Mutating a nanobody against an Aureispira NlpC/P60 protein

The starting design is a nanobody set against an NlpC/P60 domain-containing protein from Aureispira. All structures here, and all gains and losses reported for them, come from computation rather than experiment.

Target: MQKSTVNLFVLLISSLLFFNSCQTTRSTSTSTKYKKVSAETALRQGLIKDAEKYKGIKYKYAGKDPKGFDCSGFTYYVCSKHDIKLSGNSGSQSKQGTEVPISKVKPGDLLFFGRNGRAGKIQHVGIVYKNTSEGLYMIHSSSKRGIVIDNVTSSKYWKPRLLFAKTVLDLKGKS

Starting nanobody: EVQLVESGGGLVQAGGSLRLSCVASGITFFGGTMAWYRQPPGNERDWVATINEVGTDYADSVKGRFTVSRDNAKNTLYLQMNSLEPEDTATYYCWDFARSIWGQGTLVTVSS

Computed backbone of the complex, before any changes:
């Protein structure tokens, strides 16, 4: 019969080494002060994570729910999940919130689009997805592709149509 | 109150130059798209040039002759107009897309 004391000794050594390496210094884990992510950053990230859930949903004229979205219906729906009430169309949405310089937009800000020669005409809206050295990206309901992520600054179609940006986070919790 | 005030218009001979200014008051920054439009006598208001932080764009009739620029520290939009032609005669307006406001206009007359 092989000696059970050898097996017990190996288990005890493994347990002792495991406990010694694990956390006799438990004050470091329980007292760790993680830097708090700002409430704004958390809201922006939550808004974008929710928006991503709808990638590939088809475009639907006047659509405001996951059965199909138009551009403003998508912004309306995603923002409503975060207690941010937007108007039902892109023109009215463009009058809400606070203007942000295009160069300083953050995830969750809105981008408004239109054509030159059409003063006062808002034709499209998207949600800022990211704004990095690789480009300004939006998530939006495209009439041809549904909910997609596009690079605005590299797009021959979207770049010349970009008019201005708004943050709508200051609308959170307001009736 | 946000207001846009154009200046720099006047009478100039064909081939000459003018620089128009549009000063914004009651605003802390130009964060979006500004544009110049012009209204020739008896005609509709036509787009001339657009500027924002990602670029500029021009109507074909003015490309190479006109340059739009801005100075955010002065809240001022500019239109440098070179090689002026009689067809450039118009009242020139600035437009703020984000606020949907016009300036009062400045008249440019180009004589032959």
């Amino acid at each position: 019969m092989q000696k059970s004391t050898v097996n017990l000794f190996v288990l005890l050594i493994s347990s002792l080494l495991f406990f010694n390496s694990c956390q006799t210094t438990r004050s470091t884990s329980t007292s760790t002060k993680y830097k708090k992510v700002s409430a704004e950053t958390a809201l922006r990230q939550g808004l974008i994570k929710d928006a991503e859930k709808y990638k590939g949903i088809k475009y639907k004229y006047a659509g405001k729910d996951p059965k199909g979205f138009d551009c403003s219906g998508f912004t309306y729906y995603v923002c409503s999940k975060h207690d941010i009430k937007l108007s039902g169309n892109s023109g009215s949405q463009s009058k809400q919130g606070t203007e942000v310089p295009i160069s300083k937009v953050k995830p969750g800000d809105l981008l408004f689009f239109g054509r030159n020669g059409r003063a006062g005409k808002i034709q499209h809206v998207g949600i800022v997805y990211k704004n990095t050295s690789e480009g300004l990206y939006m998530i939006h309901s495209s009439s041809k592709r549904g909910i997609v992520i596009d690079n605005v600054t590299s797009s021959k179609y979207w770049k010349p149509r970009l008019l201005f940006a708004k943050t709508v986070l200051d609308l959170k919790g307001k009736s | 109150e946000v207001q846009l005030v154009e200046s720099g218009g006047g009478l100039v001979q064909a081939g000459g130059s003018l620089r128009l200014s549009c000063v914004a008051s009651g605003i802390t920054f130009f964060g979006g798209t500004m544009a110049w439009y012009r209204q020739p006598p008896g005609n509709e208001r036509d787009w001339v040039a657009t500027i924002n932080e990602v670029g500029t764009d021009y109507a074909d009739s003015v490309k190479g002759r006109f340059t739009v620029s801005r100075d955010n520290a002065k809240n001022t939009l500019y239109l440098q107009m070179n090689s002026l032609e009689p067809e450039d005669t118009a009242t020139y307006y600035c437009w703020d897309f984000a606020r949907s406001i016009w300036g009062q206009g400045t008249l440019v007359t180009v004589s032959s």

Numbering runs sequentially along each chain, not by an antibody scheme, and residues are the nanobody's unless marked as the target's. CDR1 and CDR2 lie along the target's Glu99 to Ser103 loop. CDR3 rests on the target's Leu163 and Phe164 strand, while framework aromatics cover its Asn116 to Gly120 loop. Each round mutates the working design, the best so far, and is compared with it.

Round 1 puts arginine in place of Glu53, which hydrogen-bonds from CDR2 to the target's Ile102 and Ser103, and lysine in place of Arg99, which forms a salt bridge from CDR3 to the target's Glu99. The modelled interface deteriorates sharply, and no reliable binding position emerges. Arginine cannot accept hydrogen bonds as a carboxylate does, which may matter more than the charge-preserving lysine.

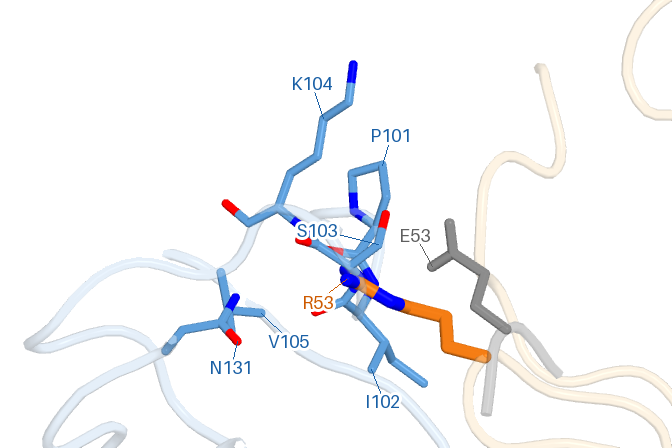
Arginine in place of Glu53, overlaid on the earlier pose near target Pro101 to Val105, with the old side chain gray, the new orange and target residues blue. Each close-up shows one of several predicted models, with close polar atoms joined by dashes; the text goes by what most predictions agree on, which may be fewer bonds.

Round 2 tries tyrosine in place of Gly31, whose backbone bonds to that of the target's Ile102, and tryptophan in place of Phe97, which lies against the target's Leu163 and Phe164. The modelled interface improves, and both mutations enter the working design. Tyr31 gives up the backbone bond but covers the target's Glu99, Val100 and Pro101. Trp97 keeps the strand contacts and also reaches the target's Arg118, Ala119, Gly120 and Ile122. Both probably bury more surface, though their shares cannot be separated.

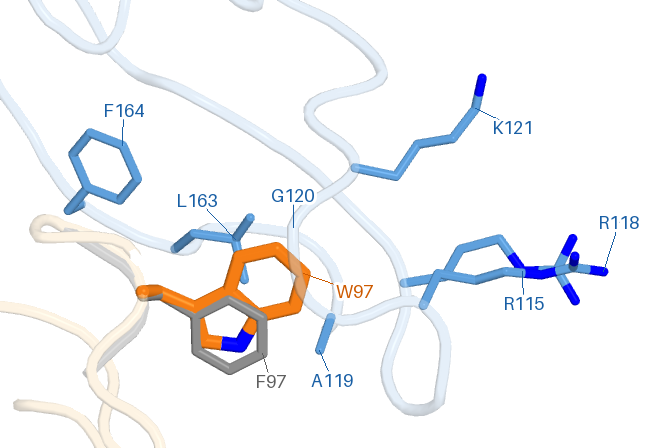
Tryptophan in place of Phe97, with target Arg115, Arg118 to Lys121, Leu163 and Phe164.

In round 3, tyrosine goes in place of Gly32, whose backbone bonds to the target's Glu99, and phenylalanine in place of Val54, which touches the target's Lys159. The modelled interface deteriorates. Tyr32 leans on the target's Glu99 and Phe54 on its Ile102. Meanwhile Tyr31 leaves the target's Glu99 and Val100, and Thr33 loses its backbone pairing with the target's Leu163, suggesting that the added bulk shifts CDR1.

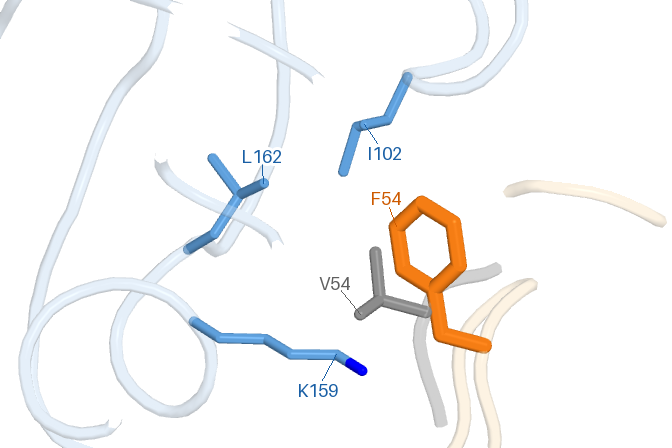
Phenylalanine in place of Val54, with target Ile102, Lys159 and Leu162.

Round 4 again uses tyrosine in place of Gly32, beside the target's Glu99, now with tyrosine in place of Trp97, which spans the target's strand and Ala119 loop. The modelled interface deteriorates steeply. Tyr32 only grazes the target's Glu99. Tyr97 keeps the strand and hydrogen-bonds to the target's Asn116, but abandons its Arg118 to Gly120 and Ile122. One polar bond seems poor compensation for the indole's broad coverage.

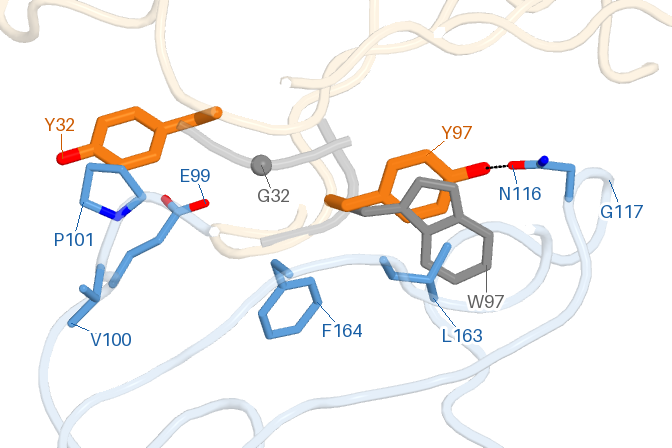
Tyrosines in place of Trp97 and Gly32, with target Glu99 to Pro101, Asn116, Gly117, Leu163 and Phe164.

Round 5 combines tyrosine in place of Gly32 with histidine in place of Arg99, changing residues that both bond to the target's Glu99. Here the modelled interface deteriorates heavily. Tyr32 rests against that glutamate, His99 hardly reaches it, and the CDR1 losses of round 3 recur. Shorter and mostly uncharged, histidine is probably a poor salt-bridge partner.

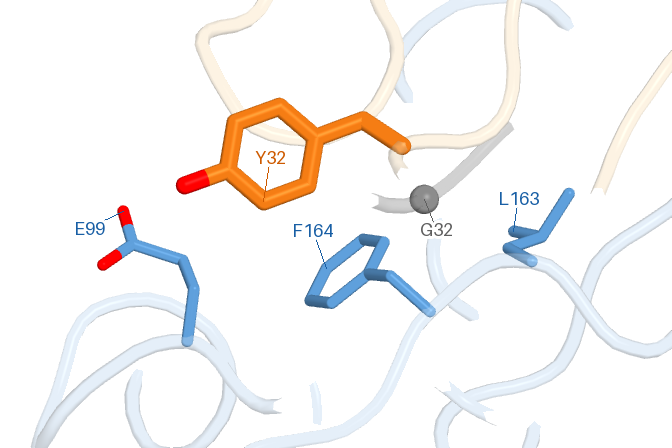
Tyrosine in place of Gly32, with target Glu99, Leu163 and Phe164.

Round 6 brings proline in place of Glu53, which meets the target's Pro101 to Ser103, and tyrosine in place of Trp97, which bridges the target's strand and loop. A large deterioration of the modelled interface follows. Pro53 touches the target's Ile102 but makes no hydrogen bonds, and Tyr97 holds just the target's Ala119, Leu163 and Phe164. Either loss could be responsible, and a new bond from Tyr37 to the target's Ala119 backbone does not offset them.

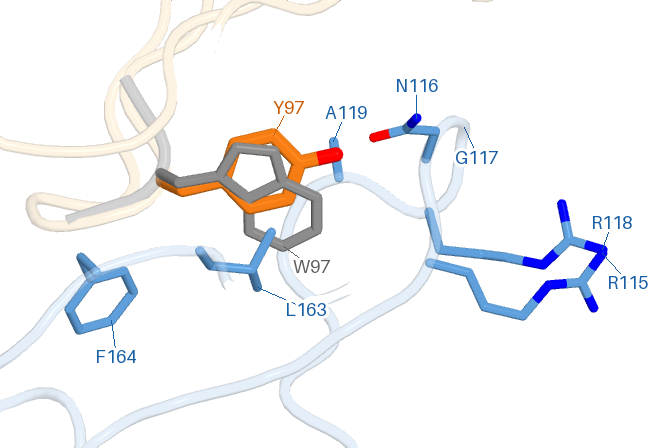
Tyrosine in place of Trp97, with target Arg115 to Ala119, Leu163 and Phe164.

Round 7 tests asparagine in place of Tyr31, which covers the target's Glu99 to Pro101, and glycine in place of Arg99, the partner of the target's Glu99. The modelled interface deteriorates severely, leaving no dependable placement. Removing a ring and a charge together plausibly strips this edge of its support.

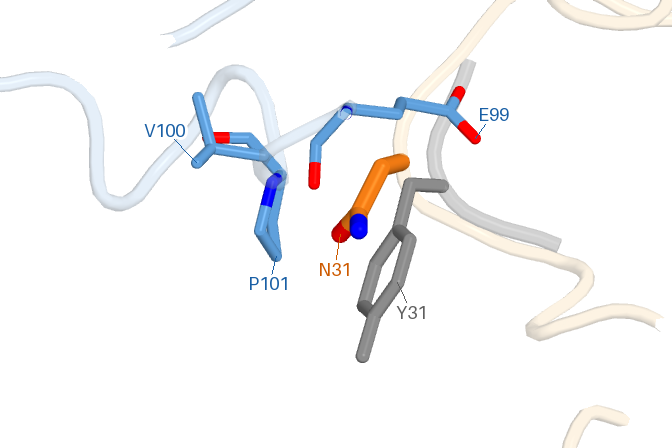
Asparagine in place of Tyr31, overlaid on the earlier pose beside target Glu99, Val100 and Pro101.

Round 8 revisits those contacts, with phenylalanine in place of Tyr31 and leucine in place of Arg99. Again the modelled interface deteriorates greatly, and the nanobody's position is uncertain. Since phenylalanine keeps the ring, suspicion falls on leucine, which cannot pair with the target's glutamate.

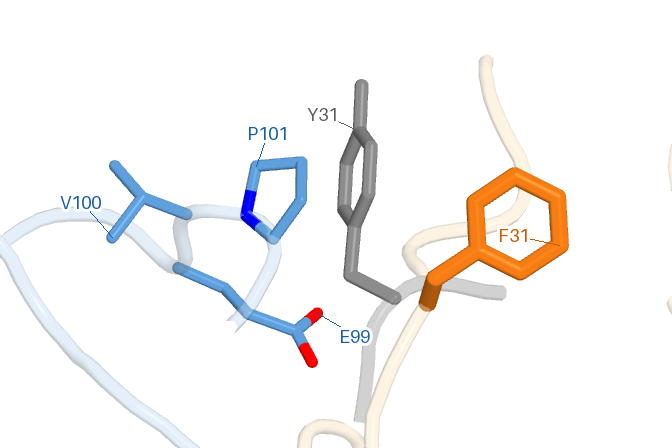
Phenylalanine in place of Tyr31, overlaid on the earlier pose beside target Glu99, Val100 and Pro101.

Round 9 sets tyrosine in place of Thr33, which touches and hydrogen-bonds to the target's Leu163, and leucine in place of Asn52, which bonds to the target's Leu162 backbone. The modelled interface deteriorates drastically, with no trustworthy arrangement. Small polar residues seem suited to this exposed backbone, where a ring may not fit and leucine's side chain cannot bond.

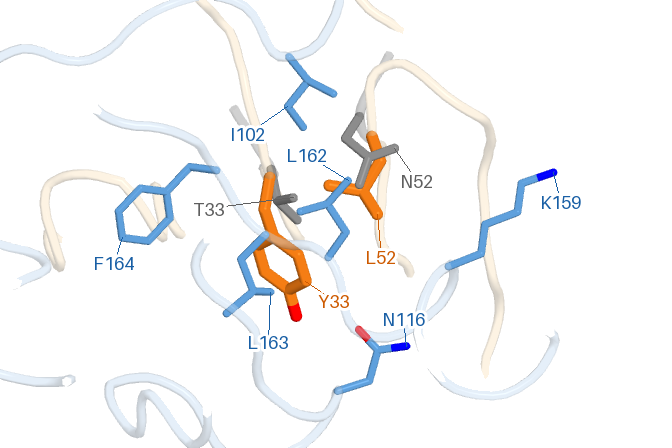
Tyrosine in place of Thr33 and leucine in place of Asn52, overlaid on the earlier pose near target Ile102, Asn116 and Leu162 to Phe164.

Round 10 has isoleucine in place of Thr33, next to the target's Leu163, and aspartate in place of Thr50, which hydrogen-bonds to the target's Asn116. The modelled interface deteriorates markedly. The nanobody docks differently, with Ile33 against the target's Lys49, Asp50 and Lys53, and its own Asp50 forming salt bridges to those lysines. Losing the threonine hydroxyls may loosen the original site while the new charge favors another.

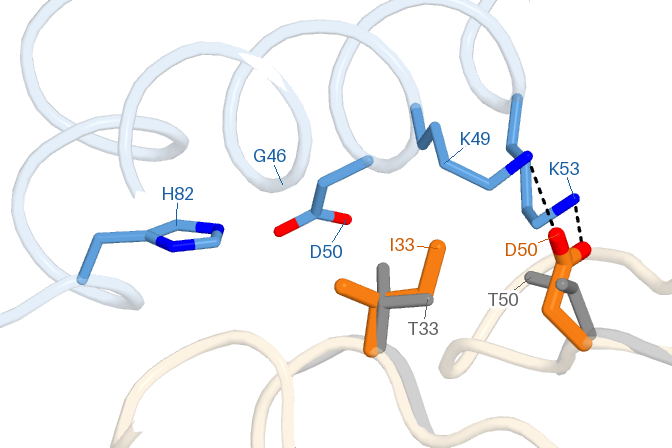
Isoleucine in place of Thr33 and aspartate in place of Thr50, with the old binder overlaid on the new pose near target Lys49, Asp50 and Lys53.

Round 11 introduces aspartate in place of Glu53, bonded to the target's Ile102 and Ser103, and valine in place of Ala98, which touches the target's Glu99 and Phe164. The modelled interface improves, and both mutations are carried forward. Each keeps its predecessor's partners, while Asn52 gains the target's Ile102 and Val54 its Ile102 and Ser103. The shorter acid may draw CDR2 closer, and valine may fill its space better. The CDR1 losses of round 3 appear here too, so they alone cannot explain that setback.

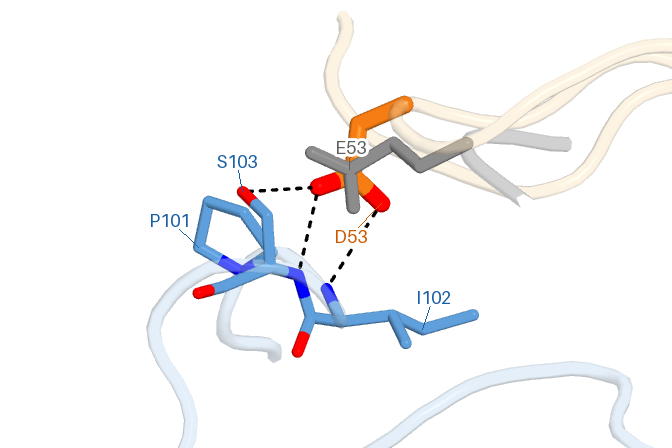
Aspartate in place of Glu53, with target Pro101, Ile102 and Ser103.

Round 12 takes aspartate in place of Gly32 and threonine in place of Arg99. By now both old residues only brush the target's Glu99, and the arginine also its Lys95. The modelled interface deteriorates sharply, with no reliable docking. Such faint contacts do not explain this, though adding an acid and removing a base near the target's glutamate could cause repulsion.

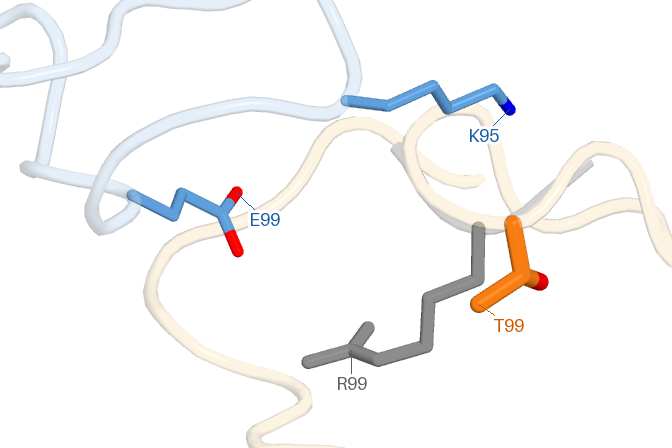
Threonine in place of Arg99, overlaid on the earlier pose near target Lys95 and Glu99.

Round 13 puts arginine in place of both Gly32, at the fringe of the target's Glu99, and Asp53, bonded to the target's Ile102 and Ser103. The modelled interface deteriorates severely and no clear pose remains. As in round 1, position 53 loses its hydrogen-bond acceptor, and position 32 may tolerate a side chain poorly whatever its charge.

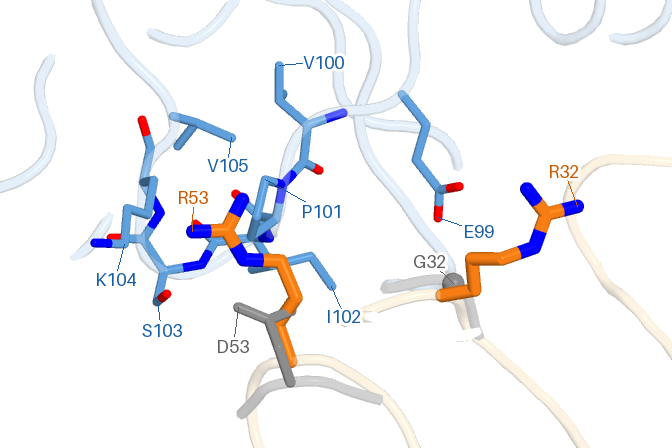
Arginines in place of Asp53 and Gly32, overlaid on the earlier pose along target Glu99 to Val105.

Round 14 pairs glutamine in place of Thr50, bonded to the target's Asn116, with glutamate in place of Asp53, which holds the target's Pro101 to Ser103. The modelled interface deteriorates by a wide margin. Gln50 bonds instead to the target's Pro160 backbone, and Glu53 retains only the target's Ile102. Glutamate served well earlier, so the longer residue at 50 is the likelier cause.

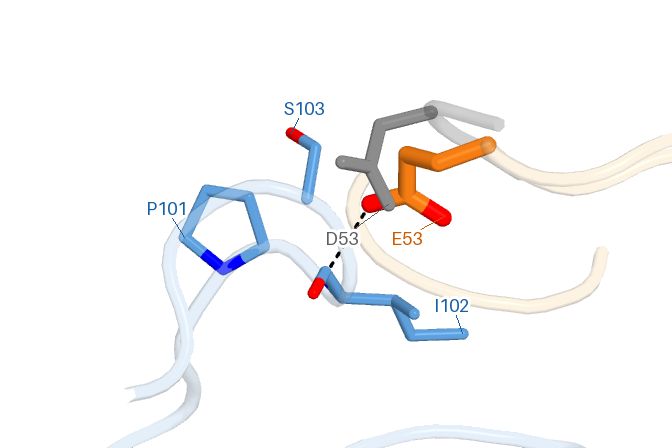
Glutamate in place of Asp53, with target Pro101, Ile102 and Ser103.

Round 15 tries isoleucine in place of Trp95, which lies on the target's Ala119 and Gly120, and glycine in place of Ser100, which hydrogen-bonds to the target's Lys95. The modelled interface deteriorates greatly. Ile95 scarcely meets the target's Ala119, Gly100 makes no lasting contact, and Trp97 slips off the target's Ile122 and Phe164. Trp95 may both cover the loop and brace its neighbor.

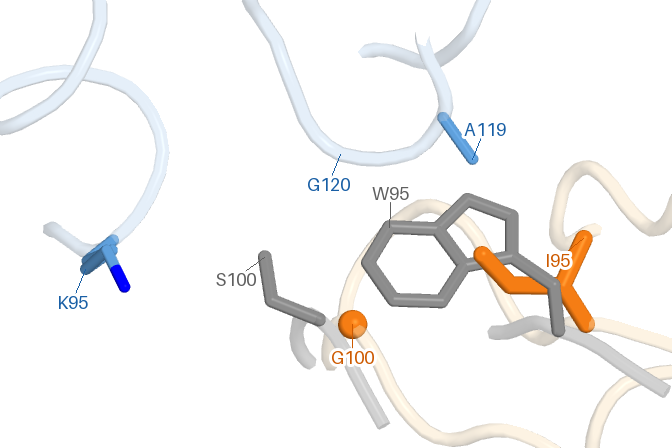
Isoleucine in place of Trp95 and glycine in place of Ser100, with target Lys95, Ala119 and Gly120.

The best design overall comes from round 11 and carries Tyr31, Asp53, Trp97 and Val98. Its modelled interface is confidently predicted and greatly improved over the start.

Final nanobody: EVQLVESGGGLVQAGGSLRLSCVASGITFFYGTMAWYRQPPGNERDWVATINDVGTDYADSVKGRFTVSRDNAKNTLYLQMNSLEPEDTATYYCWDWVRSIWGQGTLVTVSS

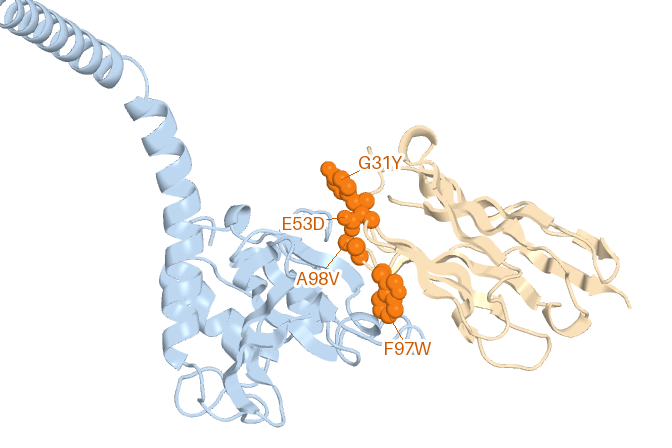
The final complex, with the target pale blue, the nanobody pale orange and side chains that differ from the start as orange spheres.

Because mutations always come in pairs, preferences at single positions remain inferences. The predictions favor broad aromatic cover, with tryptophans at 95 and 97 over the target's Ala119 loop and the latter reaching its Leu163 and Phe164. They favor tyrosine at 31 on the target's Pro101, valine at 98 against its Phe164, and an acid at 53, aspartate in the best design, bonding to its Ile102 and Ser103. Small polar residues suit the other anchors: Thr33 at the target's Leu163, Thr50 at its Asn116 and Ser100 at its Lys95.

The predictions disfavor smaller residues in place of the tryptophans, arginine or proline at 53, and bulkier or charged substitutes for the threonines. Gly32 and Arg99 also appear worth keeping, since the modelled interface deteriorates in every variant that replaces either, even though both end with little direct contact.